Redesigning a minibinder against a DUF7673 protein

The target is a DUF7673 domain-containing protein from Pseudomonadota.

Target sequence: MIPGTSATTPPQRRPVILHVSFDEAGAAIGRLLAIAMPPTRAAETGASWKVADFLLAWWNGDECGHFPIIHLCNVDAVIAEDMLTIMAYLAQESTTYADAWGYRDAMGDLWVRYRGDPAEAV

Starting binder: GSGEKREIREAIVDYIDEDGNEHELTITGTVRITDKLIVLKSRDRQVTLEKLDNGGYDAFITPYQMFKRNRVIEAAIYFADGSEKIIDAER

Predicted starting complex, target first:
Amino acid sequence: MIPGTSATTPPQRRPVILHVSFDEAGAAIGRLLAIAMPPTRAAETGASWKVADFLLAWWNGDECGHFPIIHLCNVDAVIAEDMLTIMAYLAQESTTYADAWGYRDAMGDLWVRYRGDPAEAV
Amino acid sequence: GSGEKREIREAIVDYIDEDGNEHELTITGTVRITDKLIVLKSRDRQVTLEKLDNGGYDAFITPYQMFKRNRVIEAAIYFADGSEKIIDAER
């Protein structure tokens, strides 16, 4: 071993970005949509609107709002894992939106529930 | 059902917007084709052709027209390998 170098391999950084397949990302999106859009408004939780913020910020942060990163600390770990799964997929791909999995109408419904029509807000 | 991502030389999508105006869109990059979806992606946008029960397609152009539903007239996809796919929408 050359002096001045570590005698041990540094612990491998756990990869934050794993290869995430198209289908894995799609399943994560579907789970998050179910959390943001439960069967009734009464079934919404504190996580529901944070997930909605996440999905809408991805769909169009300029038009649909932003997602404060600190919300990762304020949702259950399995929800945060789905968010990270989607982000890992996006980090590996060119421009991609939920429409690519056929979720366009679900995203539109999410937008109406949590944002309303921007013209109506004026 | 995922389809495989393929490289394209270009795709040309003729569509009618919600106001009844006809447009032609040209996009380069990749395509993913499944039974229900043709997803065209470039550096700056995604064009999703979603198959309807009647055999026609709606087109969604994200992010530039994300709140619009467009009706496809015709789409031509020219693959990098020289093959092509032509989609004639129901009239």
């Amino acid at each position: 071993m050359i002096p001045g170098t570590s005698a041990t391999t540094p612990p491998q950084r756990r990869p934050v970005i794993l290869h995430v397949s198209f289908d894995e990302a799609g399943a994560a999106i579907g789970r998050l949509l179910a959390i943001a859009m439960p069967p009734t408004r009464a079934a919404e939780t504190g996580a529901s609107w944070k997930v909605a913020d996440f999905l809408l910020a991805w769909w169009n942060g300029d038009e649909c709002g932003h997602f404060p990163i600190i919300h990762l600390c304020n949702v259950d770990a399995v929800i945060a894992e789905d968010m990270l799964t989607i982000m890992a997929y996006l980090a590996q791909e060119s421009t991609t939106y939920a429409d690519a999995w056929g979720y366009r109408d679900a995203m539109g419904d999410l937008w109406v529930r949590y944002r309303g029509d921007p013209a109506e807000a004026v | 059902g995922s389809g495989e991502k393929r490289e394209i030389r270009e795709a040309i999508v003729d569509y009618i917007d919600e106001d009844g105006n006809e447009h032609e869109l040209t996009i380069t990059g990749t395509v993913r084709i499944t039974d229900k979806l043709i997803v065209l992606k470039s550096r700056d946008r995604q064009v999703t052709l979603e198959k309807l029960d009647n055999g026609g397609y709606d087109a969604f152009i994200t992010p530039y027209q994300m709140f619009k539903r467009n009706r496809v007239i015709e789409a031509a996809i020219y693959f990098a390998d020289g093959s092509e796919k032509i989609i004639d929408a129901e009239r």

Every structure and binding change here is a computational prediction, unconfirmed by measurement.

The first mutant changes the binder's aspartate 44 to tyrosine, at a loop position that only grazes the target's Thr95. The substitution is predicted to be damaging. Tyrosine stays just as marginal against Thr95, so the contacts do not explain the loss.

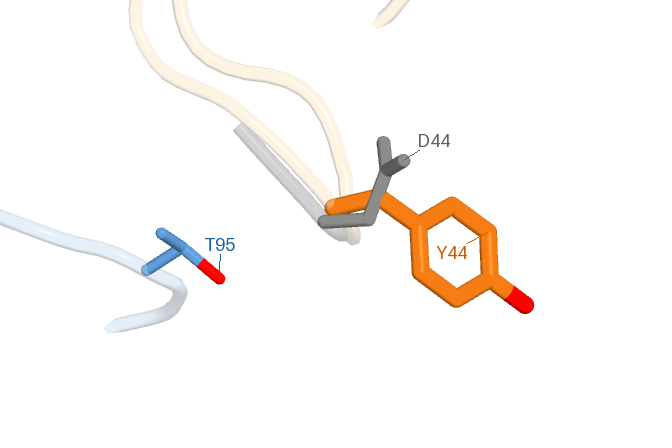
Aspartate 44 to tyrosine beside target Thr95, with the old side chain in gray, the new one in orange and the target in blue. Each close-up shows one of several predicted models, with close polar atoms joined by dashes; the text counts only contacts that most of the models share.

Next come leucine 37 to histidine and phenylalanine 67 to alanine. Leu37, on a strand, rests against the target's Trp101 and Gly102, while Phe67, in a loop, meets its Trp59 and Trp111. This mutant is far less likely to bind, by the model, and cannot be placed reliably on the target. Lost hydrophobic packing is a plausible cause, though either substitution could be responsible.

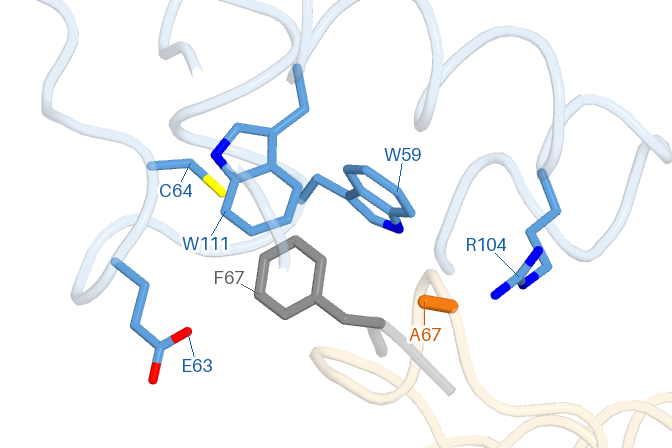
Phenylalanine 67 to alanine, with target Trp59, Arg104 and Trp111.

Proline 63 to tyrosine alters a binder loop residue lying against the target's Tyr97. The modelled interaction gets weaker. The new ring still meets Tyr97, and binder Glu50 gains a salt bridge to target Arg104, but binder Arg69 now sits near that same positive charge, and binder Thr62 loses its hydrogen bond to target Asp99. Proline's rigidity may help hold this loop in position.

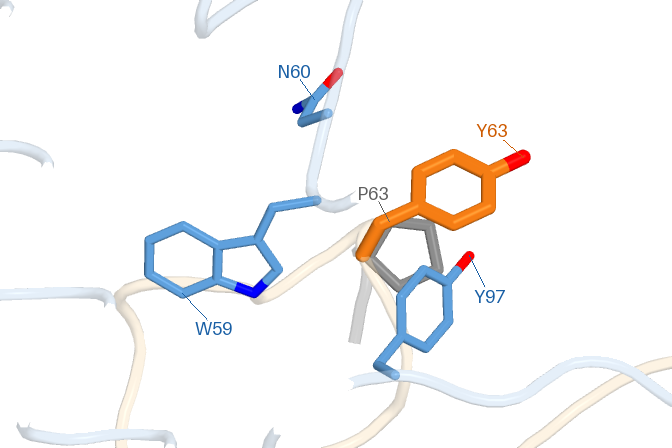
Proline 63 to tyrosine, with target Trp59, Asn60 and Tyr97.

Leucine 37 to glutamate revisits the contact with the target's Trp101 and Gly102. The result is a poorer predicted binder, with no dependable bound arrangement. A charged side chain probably fits badly on this largely nonpolar patch.

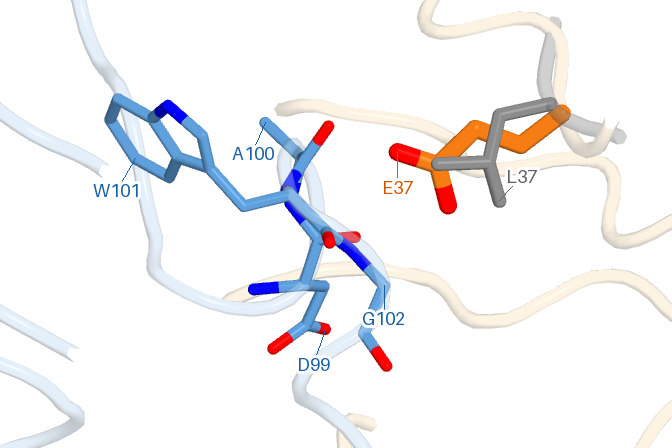
Leucine 37 to glutamate, overlaid on the earlier design's pose, with target Trp101 and Gly102.

Phenylalanine 60 to glutamate replaces a strand residue whose ring lies against the target's Arg104. This is predicted to be severely damaging, and the binder's placement becomes uncertain. Although glutamate could in principle pair with arginine, the site seems to need nonpolar packing, and the target's nearby Asp99 may repel an acid.

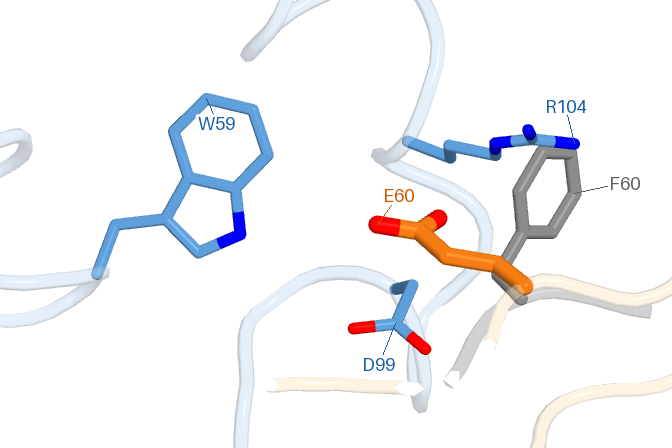
Phenylalanine 60 to glutamate, with target Trp59, Asp99 and Arg104.

Another mutant combines phenylalanine 67 to tryptophan with arginine 69 to lysine. Phe67 contacts the target's Trp59 and Trp111, and its loop neighbour Arg69 forms a salt bridge with target Asp105. Together they weaken the modelled interaction. Trp67 keeps both aromatic partners and adds target Cys64, but Lys69 makes no lasting contact. The lost salt bridge may matter, though the larger ring could also contribute.

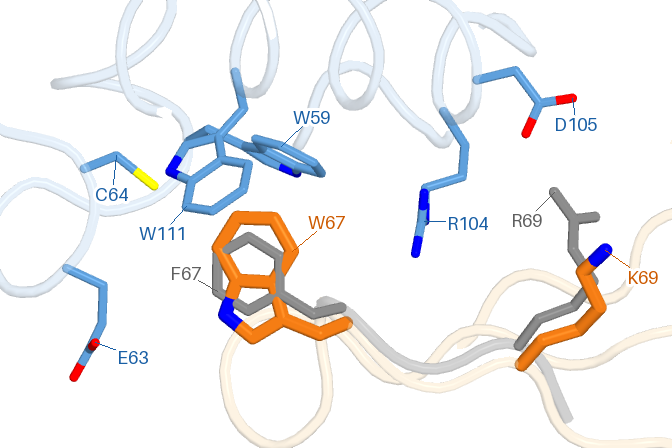
Phenylalanine 67 to tryptophan and arginine 69 to lysine, with target Trp59, Cys64, Asp105 and Trp111.

Phenylalanine 60 to leucine and phenylalanine 67 to isoleucine replace the rings that meet the target's Arg104 and its Trp59 and Trp111, respectively. By the model, this mutant is less likely to bind. Leu60 still lies against Arg104, but Ile67 leaves the tryptophans and only brushes that arginine. Hydrogen bonds rearrange elsewhere, and the binder loses packing against target Asn60 and Gly102. Isoleucine may lack the reach of a ring, although its effect is not isolated.

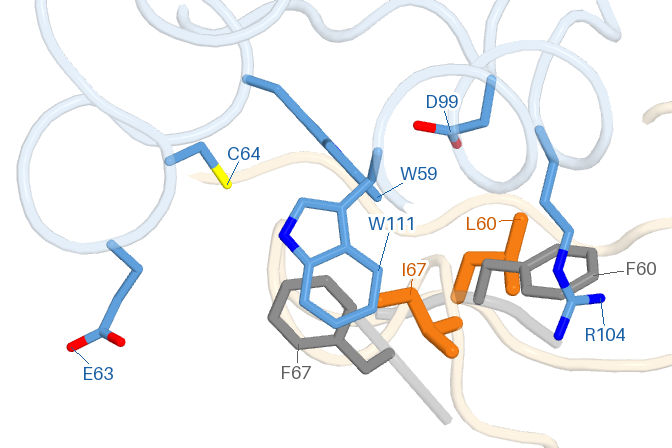
Phenylalanine 60 to leucine and phenylalanine 67 to isoleucine, with target Trp59, Arg104 and Trp111.

Glutamine 46 to isoleucine, again made in the starting design, changes a strand residue that touches the target's Tyr97 and Ala100 and hydrogen bonds to the Tyr97 backbone. The substitution is predicted to be advantageous, and this mutant becomes the running best. Ile46 gives up the hydrogen bond but keeps the packing and extends it to target Asp99, against which binder Thr62 now also rests. Binder Lys41 switches its hydrogen bond from target Thr96 to Ser94. Isoleucine's branched shape suits strands, and a snug fit probably outweighs the lost polar contact.

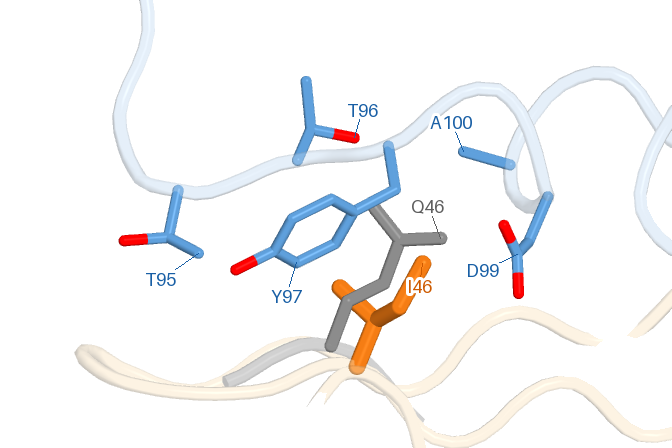
Glutamine 46 to isoleucine, with target Tyr97, Asp99 and Ala100.

Isoleucine 46 to tryptophan then changes that same contact with the target's Tyr97, Asp99 and Ala100. The modelled interaction gets much weaker, and no trustworthy complex emerges. A space that accepts glutamine and favors isoleucine is probably too small for tryptophan.

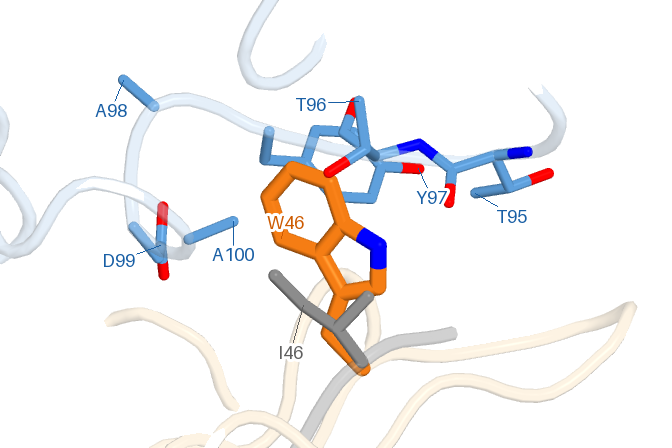
Isoleucine 46 to tryptophan, overlaid on the earlier design's pose, with target Tyr97, Asp99 and Ala100.

Methionine 66 to tyrosine alters a loop residue that nestles against the target's Trp59 and Asn60 and makes a backbone hydrogen bond to its Arg104. The mutant is a far poorer predicted binder. Tyr66 keeps those contacts and even adds a hydrogen bond to Asn60, while binder Phe67 loses a contact with target Cys64. That hardly explains so large a drop, though flexible methionine may fit more easily than a rigid ring.

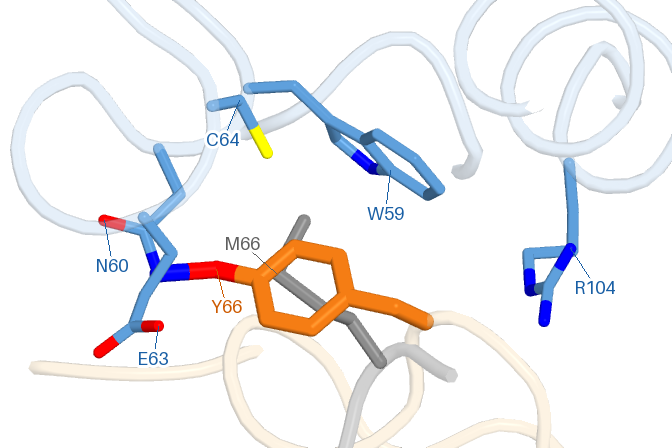
Methionine 66 to tyrosine, with target Trp59, Asn60, Cys64 and Arg104.

Lysine 41 to asparagine arrives with alanine 59 to leucine, both on binder strands. Lys41 lies against the target's Glu93 and Ser94, with a salt bridge to the former and a hydrogen bond to the latter, while Ala59 has no persistent target contact. The modelled interaction gets stronger, and both substitutions join Ile46 in the running best. Asn41 hydrogen bonds to target Thr96 and the Thr95 backbone, while Leu59 stays off the interface. The short amide may suit this target loop, but leucine could also help by supporting the binder's fold.

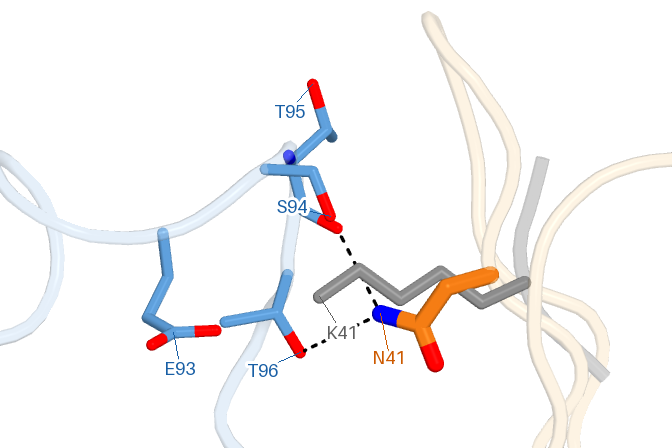
Lysine 41 to asparagine, with target Glu93, Ser94, Thr95 and Thr96.

Serine 42 to isoleucine and methionine 66 to proline change two binder loops. Ser42 skims the target's Thr95, while Met66 engages its Trp59, Asn60 and Arg104. The pair is predicted to be highly damaging. Ile42 remains peripheral, and Pro66 retains Trp59 and Arg104 but loses Asn60. Binder Ile46 also parts from target Ala100, although binder Glu50 gains a salt bridge to Arg104. Proline may be too short or stiff here, but Ile42 could share the blame.

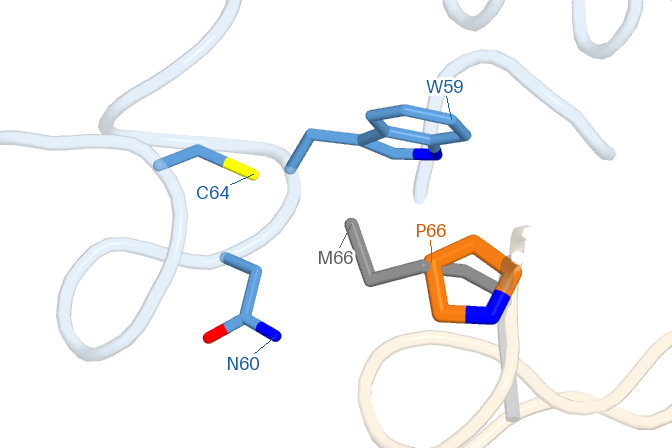
Methionine 66 to proline, with target Trp59, Asn60 and Cys64.

Arginine 45 to tyrosine swaps a loop residue in faint contact with the target's Thr95. It is predicted to be tolerated, with no clear gain, and is not carried forward. Tyr45 is equally peripheral, which probably explains the indifference, even though binder Asn41 loses its hydrogen bond to target Thr96.

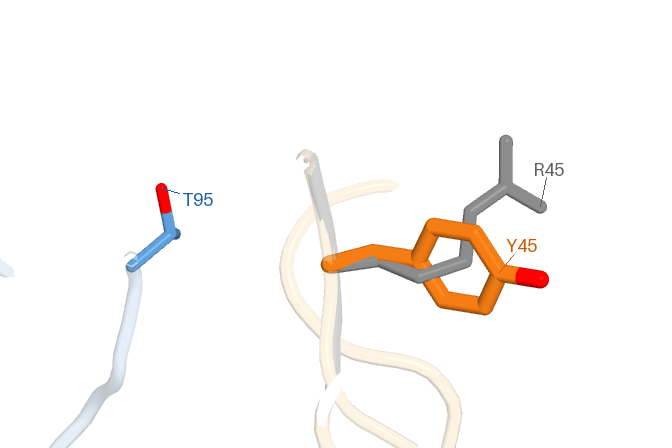
Arginine 45 to tyrosine, with target Thr95.

Valine 39 to tyrosine is paired with phenylalanine 67 to tryptophan. Val39, on a strand, sits against the target's Ala100, and Phe67 against its Trp59 and Trp111. By the model, binding becomes much less likely, and the mutant has no well-defined position on the target. Crowding is a reasonable guess, since both side chains grow, but neither substitution is tested alone.

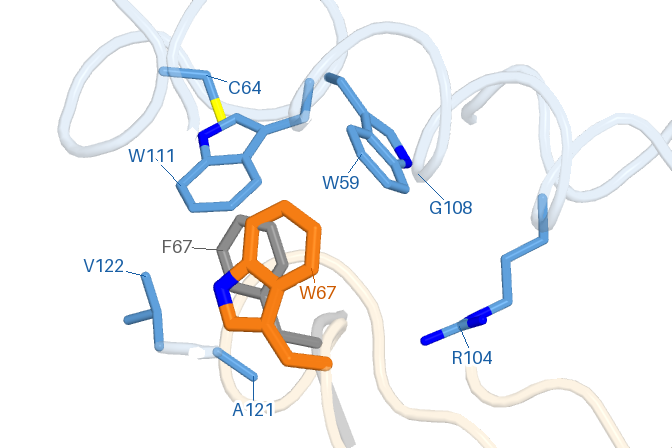
Phenylalanine 67 to tryptophan, with target Trp59, Cys64, Arg104 and Trp111.

Serine 42 to lysine returns to a position that scarcely reaches the target's Thr95. Predicted binding is about unchanged, and the running best keeps serine. Lys42 also only grazes Thr95, and binder Asn41 again loses its bond to target Thr96. The added charge probably stays in solvent.

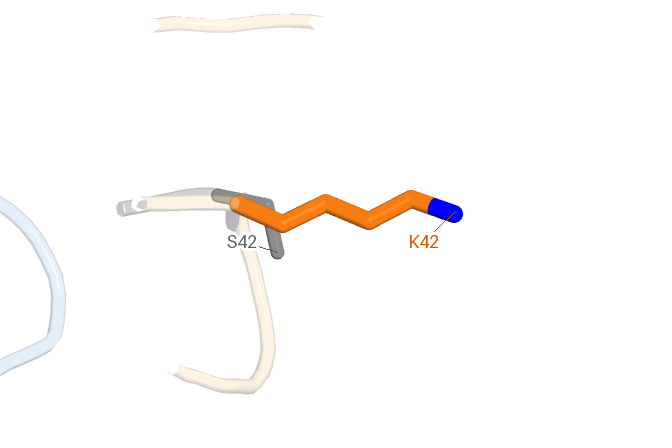
Serine 42 to lysine, with no target residue close enough to draw.

Leucine 37 to tryptophan changes a residue that, in the running best, rests on the target's Gly102. The modelled interaction gets far weaker. Trp37 reaches both Trp101 and Gly102, and new contacts appear elsewhere with target Glu63, Arg104 and Asp105. However, binder Lys5 loses its salt bridge to target Glu93, and binder Asn41 its hydrogen bonds to target Thr95 and Thr96. The bulky ring may lever the binder away from that loop.

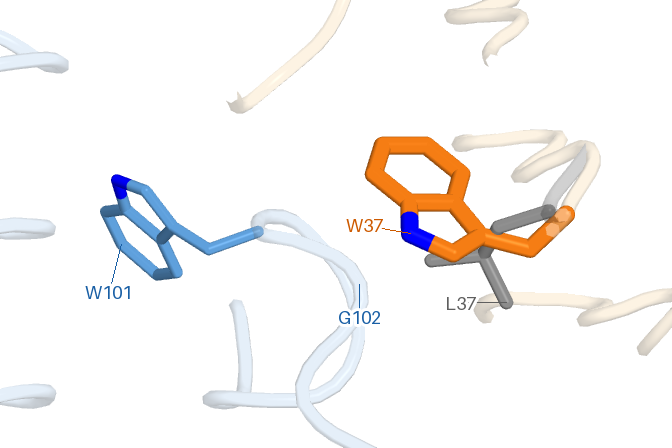
Leucine 37 to tryptophan, with the old binder overlaid on the new pose beside target Trp101 and Gly102.

The best design overall carries glutamine 46 to isoleucine, lysine 41 to asparagine and alanine 59 to leucine. It is a far better predicted binder than the starting design, with a confidently modelled interface.

Final binder: GSGEKREIREAIVDYIDEDGNEHELTITGTVRITDKLIVLNSRDRIVTLEKLDNGGYDLFITPYQMFKRNRVIEAAIYFADGSEKIIDAER

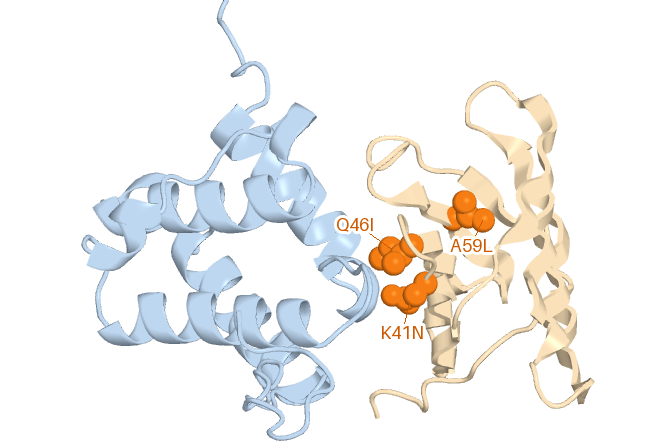
The final complex, with the target in pale blue, the binder in pale orange and side chains that differ from the start as orange spheres.

Against this target, the predictions favor compact hydrophobic side chains at binder positions 37, 39 and 46, covering the target's surface from Tyr97 to Gly102. They favor keeping binder Phe60 against target Arg104, Pro63 against target Tyr97, and flexible Met66 against target Trp59 and Asn60. Binder Phe67 also looks worth keeping against target Trp59 and Trp111, although it is only ever changed alongside another residue.

Around this packing, the favored design has polar links from binder Asn41 to target Thr95 and Thr96, binder Lys5 to target Glu93, binder Thr62 to target Asp99, and binder Arg69 to target Asp105, with Asn41 supported only in combination with Leu59. Binder positions 42 and 45 allow some variation. The predictions argue against glutamate at 37 or 60, tryptophan at 37 or 46, and tyrosine at 44, 63 or 66, even where the larger side chain adds a contact.